# Editing a minibinder against methylated-DNA--protein-cysteine methyltransferase

The target is methylated-DNA--protein-cysteine methyltransferase from Pseudomonadota.

Target sequence: MLANAIARRYASTMTICFIDSPVGRLSLEAEGEALCAVRWTNADEPPLDTPSRVLREATLQLKRYFERKLKRFDLPLLQHGTDFQKRVWAMMRDIPYGETATYGGMAMALGSGPRAVGMACGRNPIPIIVPCHRVLASGGKEGGFSGGRGLPTKRQLLAVEGVVLL

Starting binder sequence: GPLERLLFRTLVRNYEKAEGRRPSERTRELAGDAAWAIAWLIRTRRYDAALAFLRGQGLPRRAVDAAAAVIERARQ

Predicted starting complex, target first:
Amino acid sequence: MLANAIARRYASTMTICFIDSPVGRLSLEAEGEALCAVRWTNADEPPLDTPSRVLREATLQLKRYFERKLKRFDLPLLQHGTDFQKRVWAMMRDIPYGETATYGGMAMALGSGPRAVGMACGRNPIPIIVPCHRVLASGGKEGGFSGGRGLPTKRQLLAVEGVVLL
Amino acid sequence: GPLERLLFRTLVRNYEKAEGRRPSERTRELAGDAAWAIAWLIRTRRYDAALAFLRGQGLPRRAVDAAAAVIERARQ
Repeated sequence: MLANAIARRYASTMTICFIDSPVGRLSLEAEGEALCAVRWTNADEPPLDTPSRVLREATLQLKRYFERKLKRFDLPLLQHGTDFQKRVWAMMRDIPYGETATYGGMAMALGSGPRAVGMACGRNPIPIIVPCHRVLASGGKEGGFSGGRGLPTKRQLLAVEGVVLL
Repeated sequence: GPLERLLFRTLVRNYEKAEGRRPSERTRELAGDAAWAIAWLIRTRRYDAALAFLRGQGLPRRAVDAAAAVIERARQ
């Protein structure tokens, strides 16, 4: 009872805010003091009166990222998913700004296959900040992207980071 | 990055020397994936895992020994 009440108190505070960005309008969601989702949205909702501290910080870091003034996000994240998905997402977070990975290379490192890695990448709940746009198919080919306008958005994010696909 | 490119070149060059011919396009793609995986393990300071992974890929001994030297140099 008490442990559940404490867990409910810390985990039950859900907040959301909306920002405009060069890649479209985004919703940012937090659970307690951790960012849990970034999504593309057409919602025209007013901002919350007092967004949580983590949402204010995420907004600021995303603005700096698009201004090319920030190369590494420093935010508390809470990612809901399977153990395999979480391993893939953690590996994506390790891909440096301006560098890329391949589904095949990630699959090799995980003892898995590139299709399974690609599916996990596509299920990333926190795109941009957890950089699924940095994951490409073999031979420098783009692969997929499920956010924004799809591949055009992936190219735009890579271009922010100075990555040119040939 | 630079470490991945070094590992790729090391693997391909020593594969060619051991096999007496250039790798196929598929083999080059696998070498690229392996180079990325090894570089990632090095960046996350998992040097023994990088060596174990390298040795488990069925590569010619020459290529394994050359890439292992890169891993050991990065360790220090």

All structures and outcomes here are computed rather than measured, so real binding may differ.

## Round 1: D33K

Binder D33, on helix 2, hydrogen-bonds to target T102 and the backbone of G105, and rests against G104, G105 and M108. With lysine here, predicted binding is greatly reduced, and the starting design remains the running best.

The variant cannot be placed reliably on the target. A long, positive side chain probably fits poorly where a short, negative one accepts hydrogen bonds.

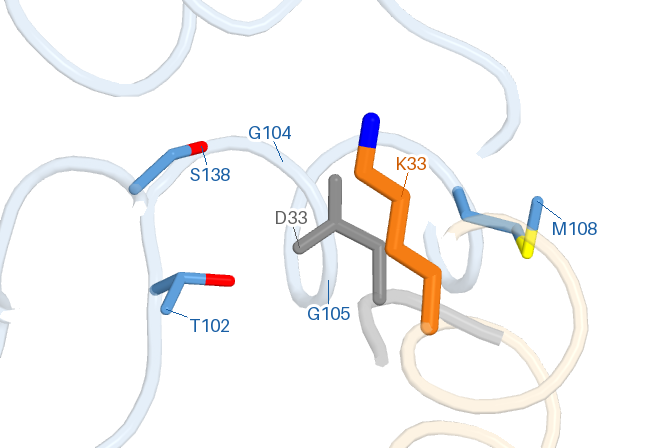
D33K, with the old side chain in gray, the new one in orange, and target T102, G104, G105, M108 and S138 in blue. Only one of the repeated predictions is pictured each time, with dashes for its possible hydrogen bonds; the discussion ignores those that don't recur across predictions.

## Round 2: T44K

Binder T44, on helix 2, only grazes target D94. With lysine in its place, the modelled interaction gets stronger, and the edit is carried forward.

K44 forms a salt bridge with D94, and elsewhere binder E29 gains one with target K141. Lysine likely supplies the reach and positive charge that threonine lacks for pairing with the aspartate.

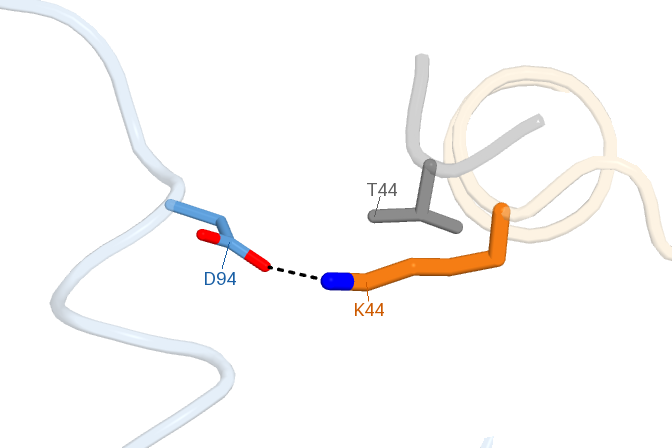
T44K beside target D94.

## Round 3: L30R

Arginine replaces binder L30, a helix 2 residue in marginal contact with target M108. Predicted binding is essentially unchanged, so the running best keeps leucine.

R30 meets M108 just as lightly, and the salt bridge between binder E29 and target K141 disappears. The new charge apparently finds no useful partner.

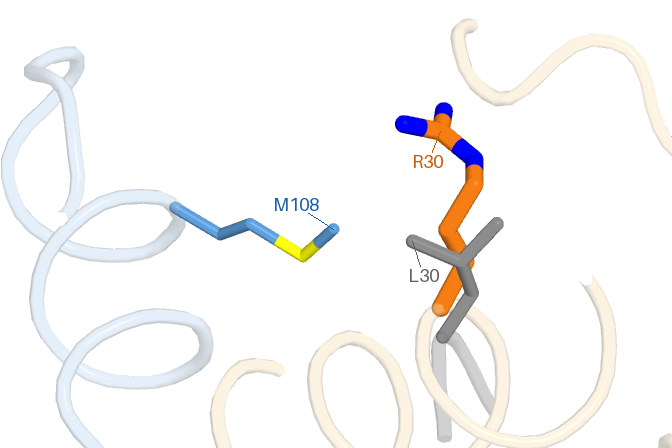
L30R beside target M108.

## Round 4: W36F

Binder W36, on helix 2, lies against target M91, A101, G105 and M106 and hydrogen-bonds to the backbone of T100. The phenylalanine variant is a much poorer predicted binder and is set aside.

F36 keeps the same packing partners but, lacking the indole NH, cannot bond to T100. Binder D33 also trades its hydrogen bond to target S138 for one to the G105 backbone, and binder E29 loses its bridge to target K141. The smaller ring and missing donor are plausible causes.

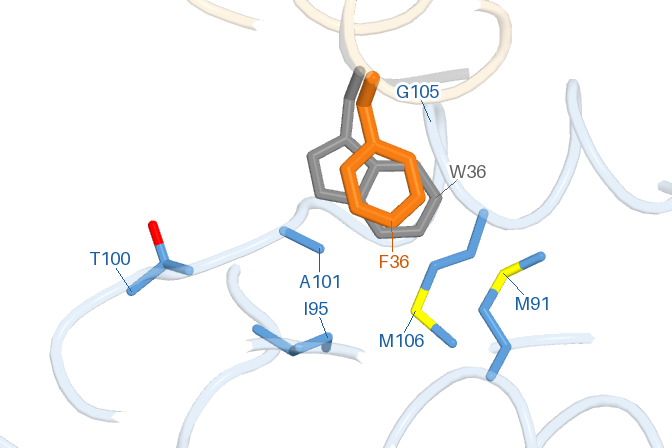
W36F among target M91, I95, T100, A101, G105 and M106.

## Round 5: E29D

Binder E29, on helix 2, sits against target S138 and forms a salt bridge with K141. Aspartate keeps the charge and removes a methylene group. This variant is predicted to bind better, making T44K+E29D the running best.

D29 has the same contacts, so these do not explain the gain. One possibility is that a shorter side chain gives up less freedom on binding.

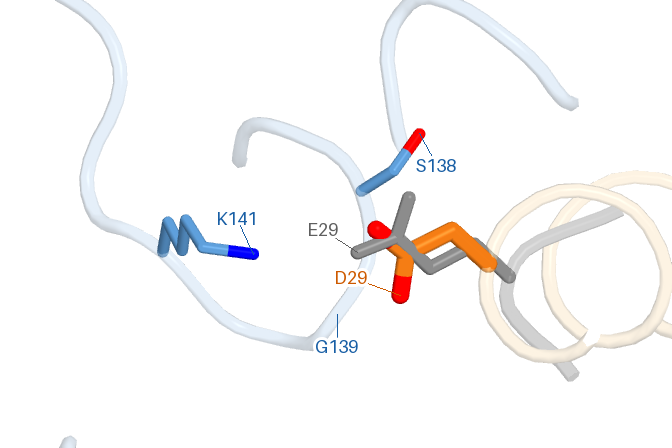
E29D with target S138, G139 and K141.

## Round 6: W36F

Phenylalanine is now tried in the binder carrying D29, where W36 still contacts target M91, A101, G105 and M106 and bonds to the T100 backbone. The modelled interaction gets much weaker, and tryptophan stays.

F36 again keeps the packing partners and loses the hydrogen bond, this time with no changes elsewhere. That supports the inference that the cost arises at position 36 itself.

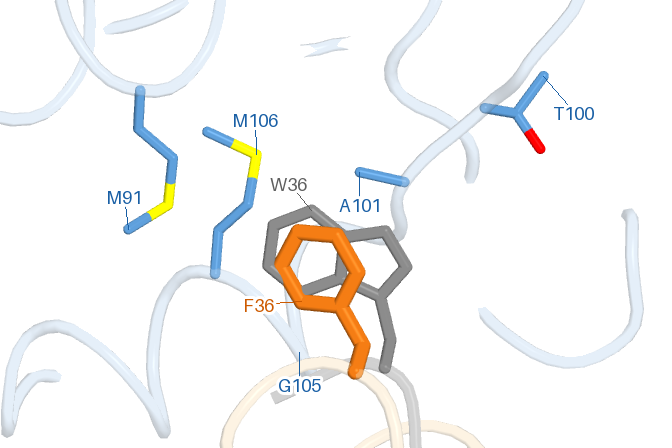
W36F among target M91, T100, A101, G105 and M106.

## Round 7: D33H

In the running best, binder D33 hydrogen-bonds to target T102 and S138 and lies against G104, G105 and M108. Histidine here is far inferior by the score and is not kept.

H33 preserves those contacts, adds packing against T102 and bonds to the G105 backbone. Binder W40 gains a hydrogen bond to target D94, while binder D29 loses contact with target S138. These changes hardly explain so large a drop. Aspartate's charge or compactness may matter more than having many contacts.

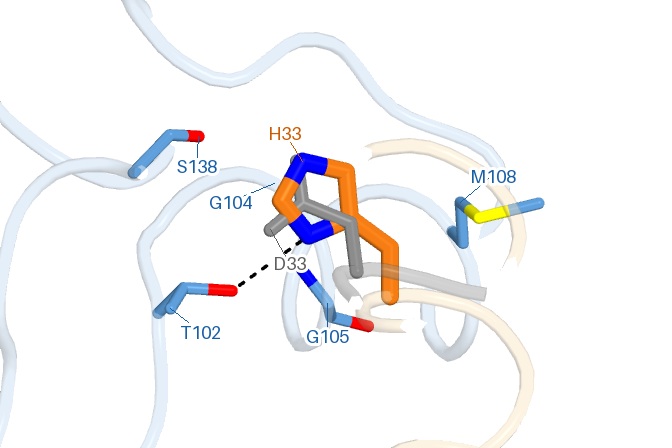
D33H with target T102, G104, G105, M108 and S138.

## Round 8: D33M

Flexible, nonpolar methionine replaces binder D33, the hydrogen-bond partner of target T102 and S138. The variant is predicted to bind much worse, leaving the running best as it is.

M33 still covers target G104, G105 and M108, but the hydrogen bonds are gone. Binder D29 also leaves target S138, and binder E4 comes near the like-charged target E99. Nonpolar packing appears unable to substitute for the carboxylate.

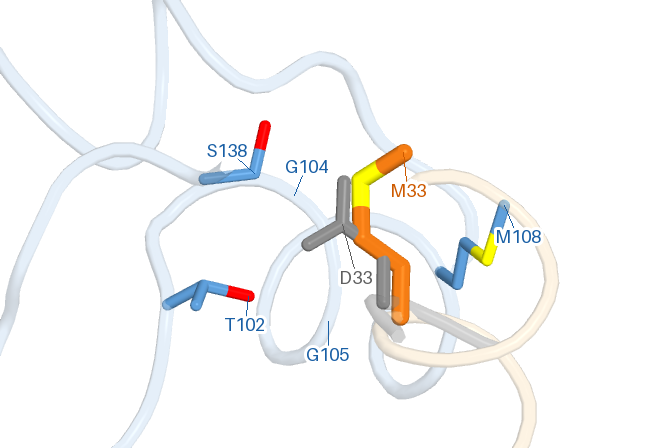
D33M with target T102, G104, G105, M108 and S138.

## Round 9: A34I

Binder A34, on helix 2, just brushes target M108. With the larger isoleucine, predicted binding is about the same, and alanine is retained.

I34 does settle against M108. Any benefit may be offset by the lower helix propensity of a beta-branched residue, or the added contact may simply be worth little.

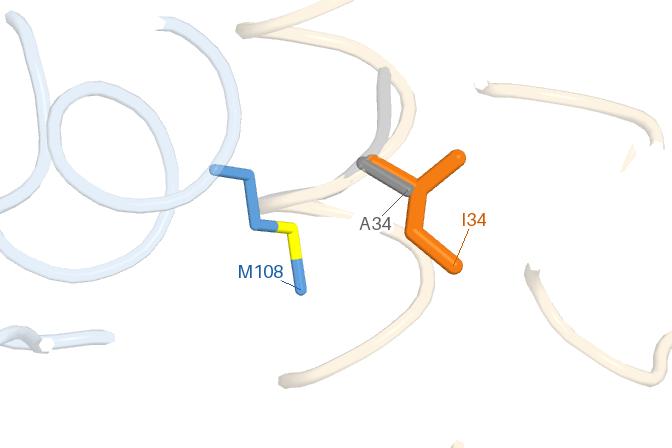
A34I beside target M108.

## Round 10: D33R

Arginine takes the place of binder D33, which bonds to target T102 and S138 alongside G104, G105 and M108. Predicted binding is sharply reduced, and the edit is dropped.

As with lysine, no dependable bound arrangement emerges, so new contacts cannot be assigned. Both results suggest that a long, positive side chain is mismatched to this site.

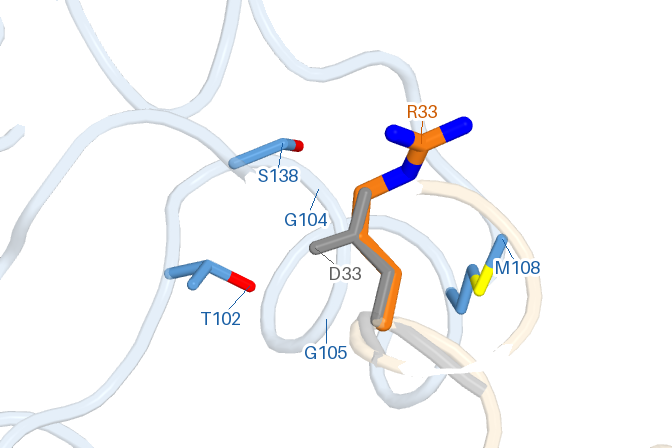
D33R, with the variant laid onto the earlier design's pose, near target T102, G104, G105, M108 and S138.

## Round 11: E25W

Binder E25, on helix 2, has only glancing contact with target K141. Changing it to tryptophan gives a poorer predicted binder, so glutamate stays.

W25 finds no consistent contact with the target. Charges attract even without close packing, so the edit may remove a useful attraction to K141.

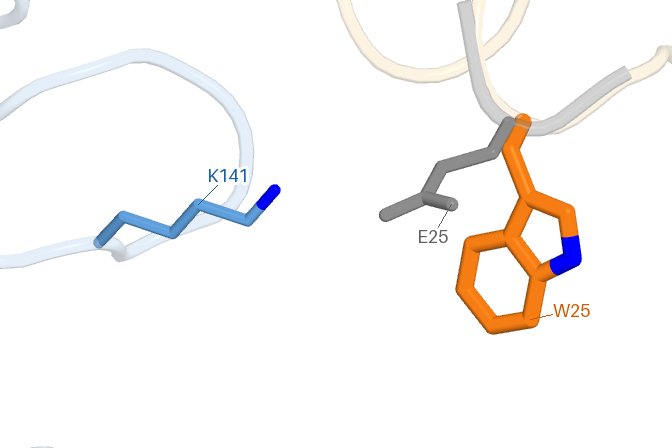
E25W near target K141.

## Round 12: F53V

Binder F53 reaches from helix 3 to lie against target M108. Valine is also hydrophobic but considerably smaller. The modelled interaction gets much stronger, and T44K+E29D+F53V becomes the running best.

V53 keeps the M108 contact, while binder L41 now meets target A109 and binder Q57 meets target M108. Removing the bulky ring probably lets neighboring side chains fit more closely against this target helix.

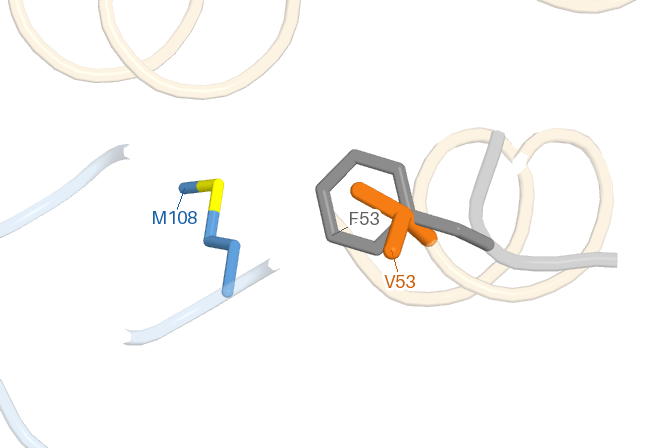
F53V beside target M108.

## Round 13: R46K

Binder R46, in a loop, makes only slight contact with target A109. Lysine, which preserves the positive charge, leaves predicted binding effectively unchanged and is not adopted.

K46 has no persistent target contact, suggesting that this position contributes little to the interface with either residue.

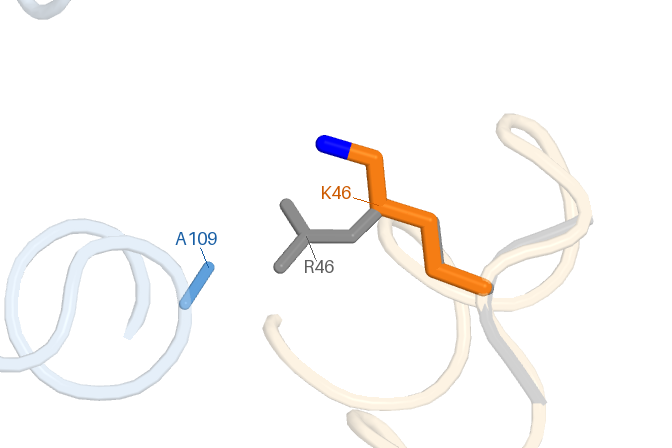
R46K near target A109.

## Round 14: L30M

Binder L30, at the fringe of target M108, becomes the unbranched methionine. The variant is about level with the running best by the score, and leucine remains.

M30 also only skims M108, so the extra flexibility seems to bring no closer fit.

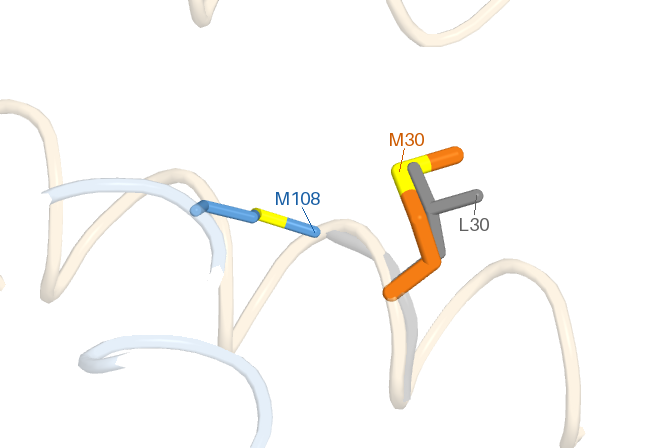
L30M beside target M108.

## Round 15: L30V

The shorter valine replaces binder L30, which lightly touches target M108. This design is predicted to bind about equally well, and the running best stands.

V30 makes the same faint contact. Since arginine, methionine and valine all behave much like leucine, position 30 appears to be a tolerant site at the edge of the interface.

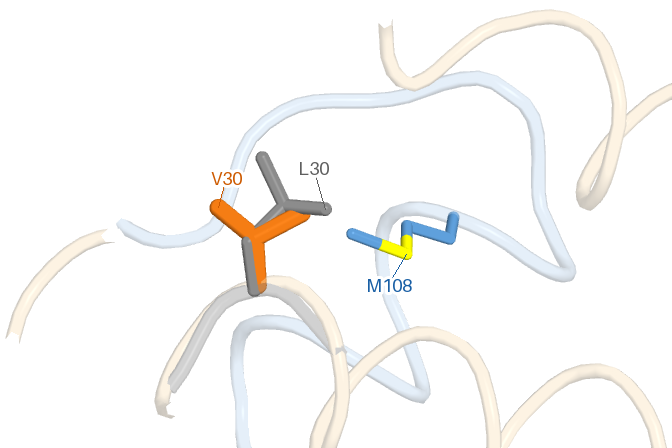
L30V beside target M108.

## Round 16: D33L

Binder D33, hydrogen-bonded to target T102 and S138, becomes leucine, which has similar branching but no polar group. The modelled interaction gets far weaker, and aspartate is kept.

L33 rests against target T102, G104, G105 and M108 without hydrogen bonds. Elsewhere, binder E25 loses the salt bridge it makes with target K141 in the running best, binder D29 parts from target S138, and binder W36 loses its bond to the target T100 backbone. The carboxylate may therefore help align the surrounding interface.

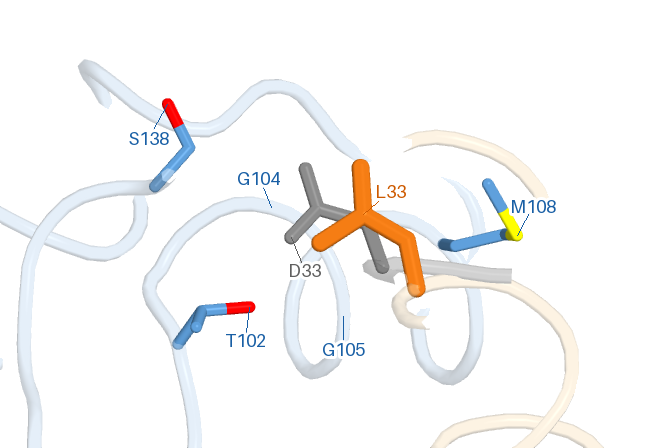
D33L with target T102, G104, G105, M108 and S138.

## Round 17: W36S

Small, polar serine replaces binder W36, which spans target M91, A101, G105 and M106 and bonds to the T100 backbone. Predicted binding is reduced, and the edit is not carried forward.

S36 exchanges those contacts for a hydrogen bond to the target T102 backbone. Binder D33 and A37 also lose their packing against target G105 and A109, respectively. Together with W36F, this suggests that the site prefers a broad ring combined with a donor. The contacts do not settle why serine costs less than phenylalanine, and those edits are made in different backgrounds.

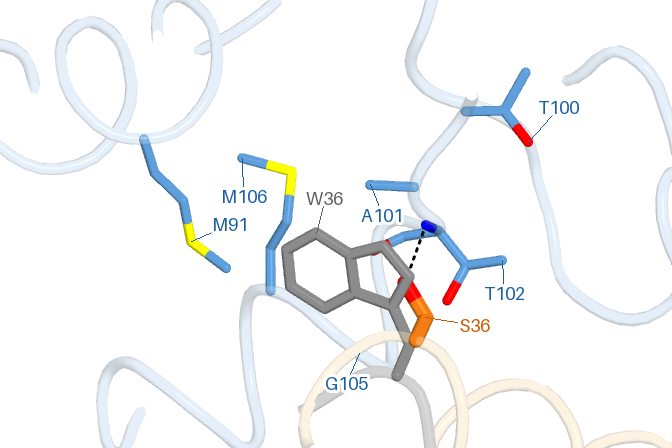
W36S among target M91, T100, A101, T102, G105 and M106.

## The final design: T44K+E29D+F53V

The best design overall carries T44K+E29D+F53V. It is predicted to bind much better than the starting design, and its interface is modelled with confidence.

Final binder sequence: GPLERLLFRTLVRNYEKAEGRRPSERTRDLAGDAAWAIAWLIRKRRYDAALAVLRGQGLPRRAVDAAAAVIERARQ

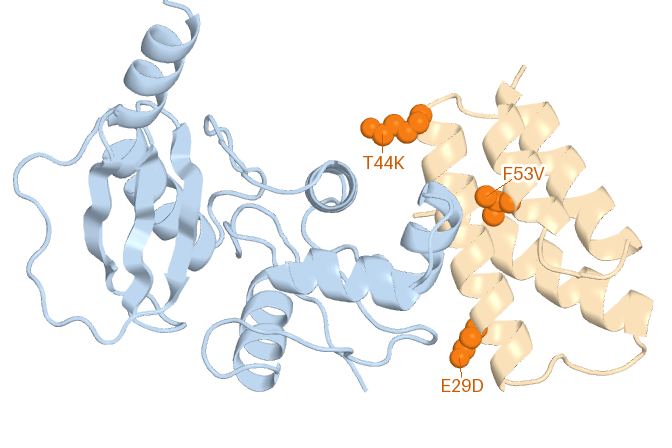
The whole final complex, with the target in pale blue, the binder in pale orange and the side chains changed by T44K+E29D+F53V as orange spheres.

## What this target wants from a binder

The predictions favor an interface built on binder helix 2 and anchored by D33 and W36. Position 33 calls for aspartate, whose compact carboxylate bonds to target T102 and S138 beside G104 and G105. Position 36 calls for tryptophan, which covers target M91, A101, G105 and M106 while bonding to the T100 backbone.

Around these anchors, the predictions favor complementary charges. Binder K44 pairs with target D94, and acidic residues face the target loop bearing S138 and K141. In the final design, binder E25 bridges to target K141, while binder D29, preferred over glutamate, lies against target S138.

Near target M108 and A109, fit seems to matter more than bulk. Valine is favored over phenylalanine at binder position 53, with binder A37, W40, L41 and Q57 completing the packing. Binder positions 30, 34 and 46 tolerate the edits tried but show no predicted gain.

The predictions argue against lysine, arginine, histidine, methionine or leucine at binder position 33, phenylalanine or serine at 36, and tryptophan at 25.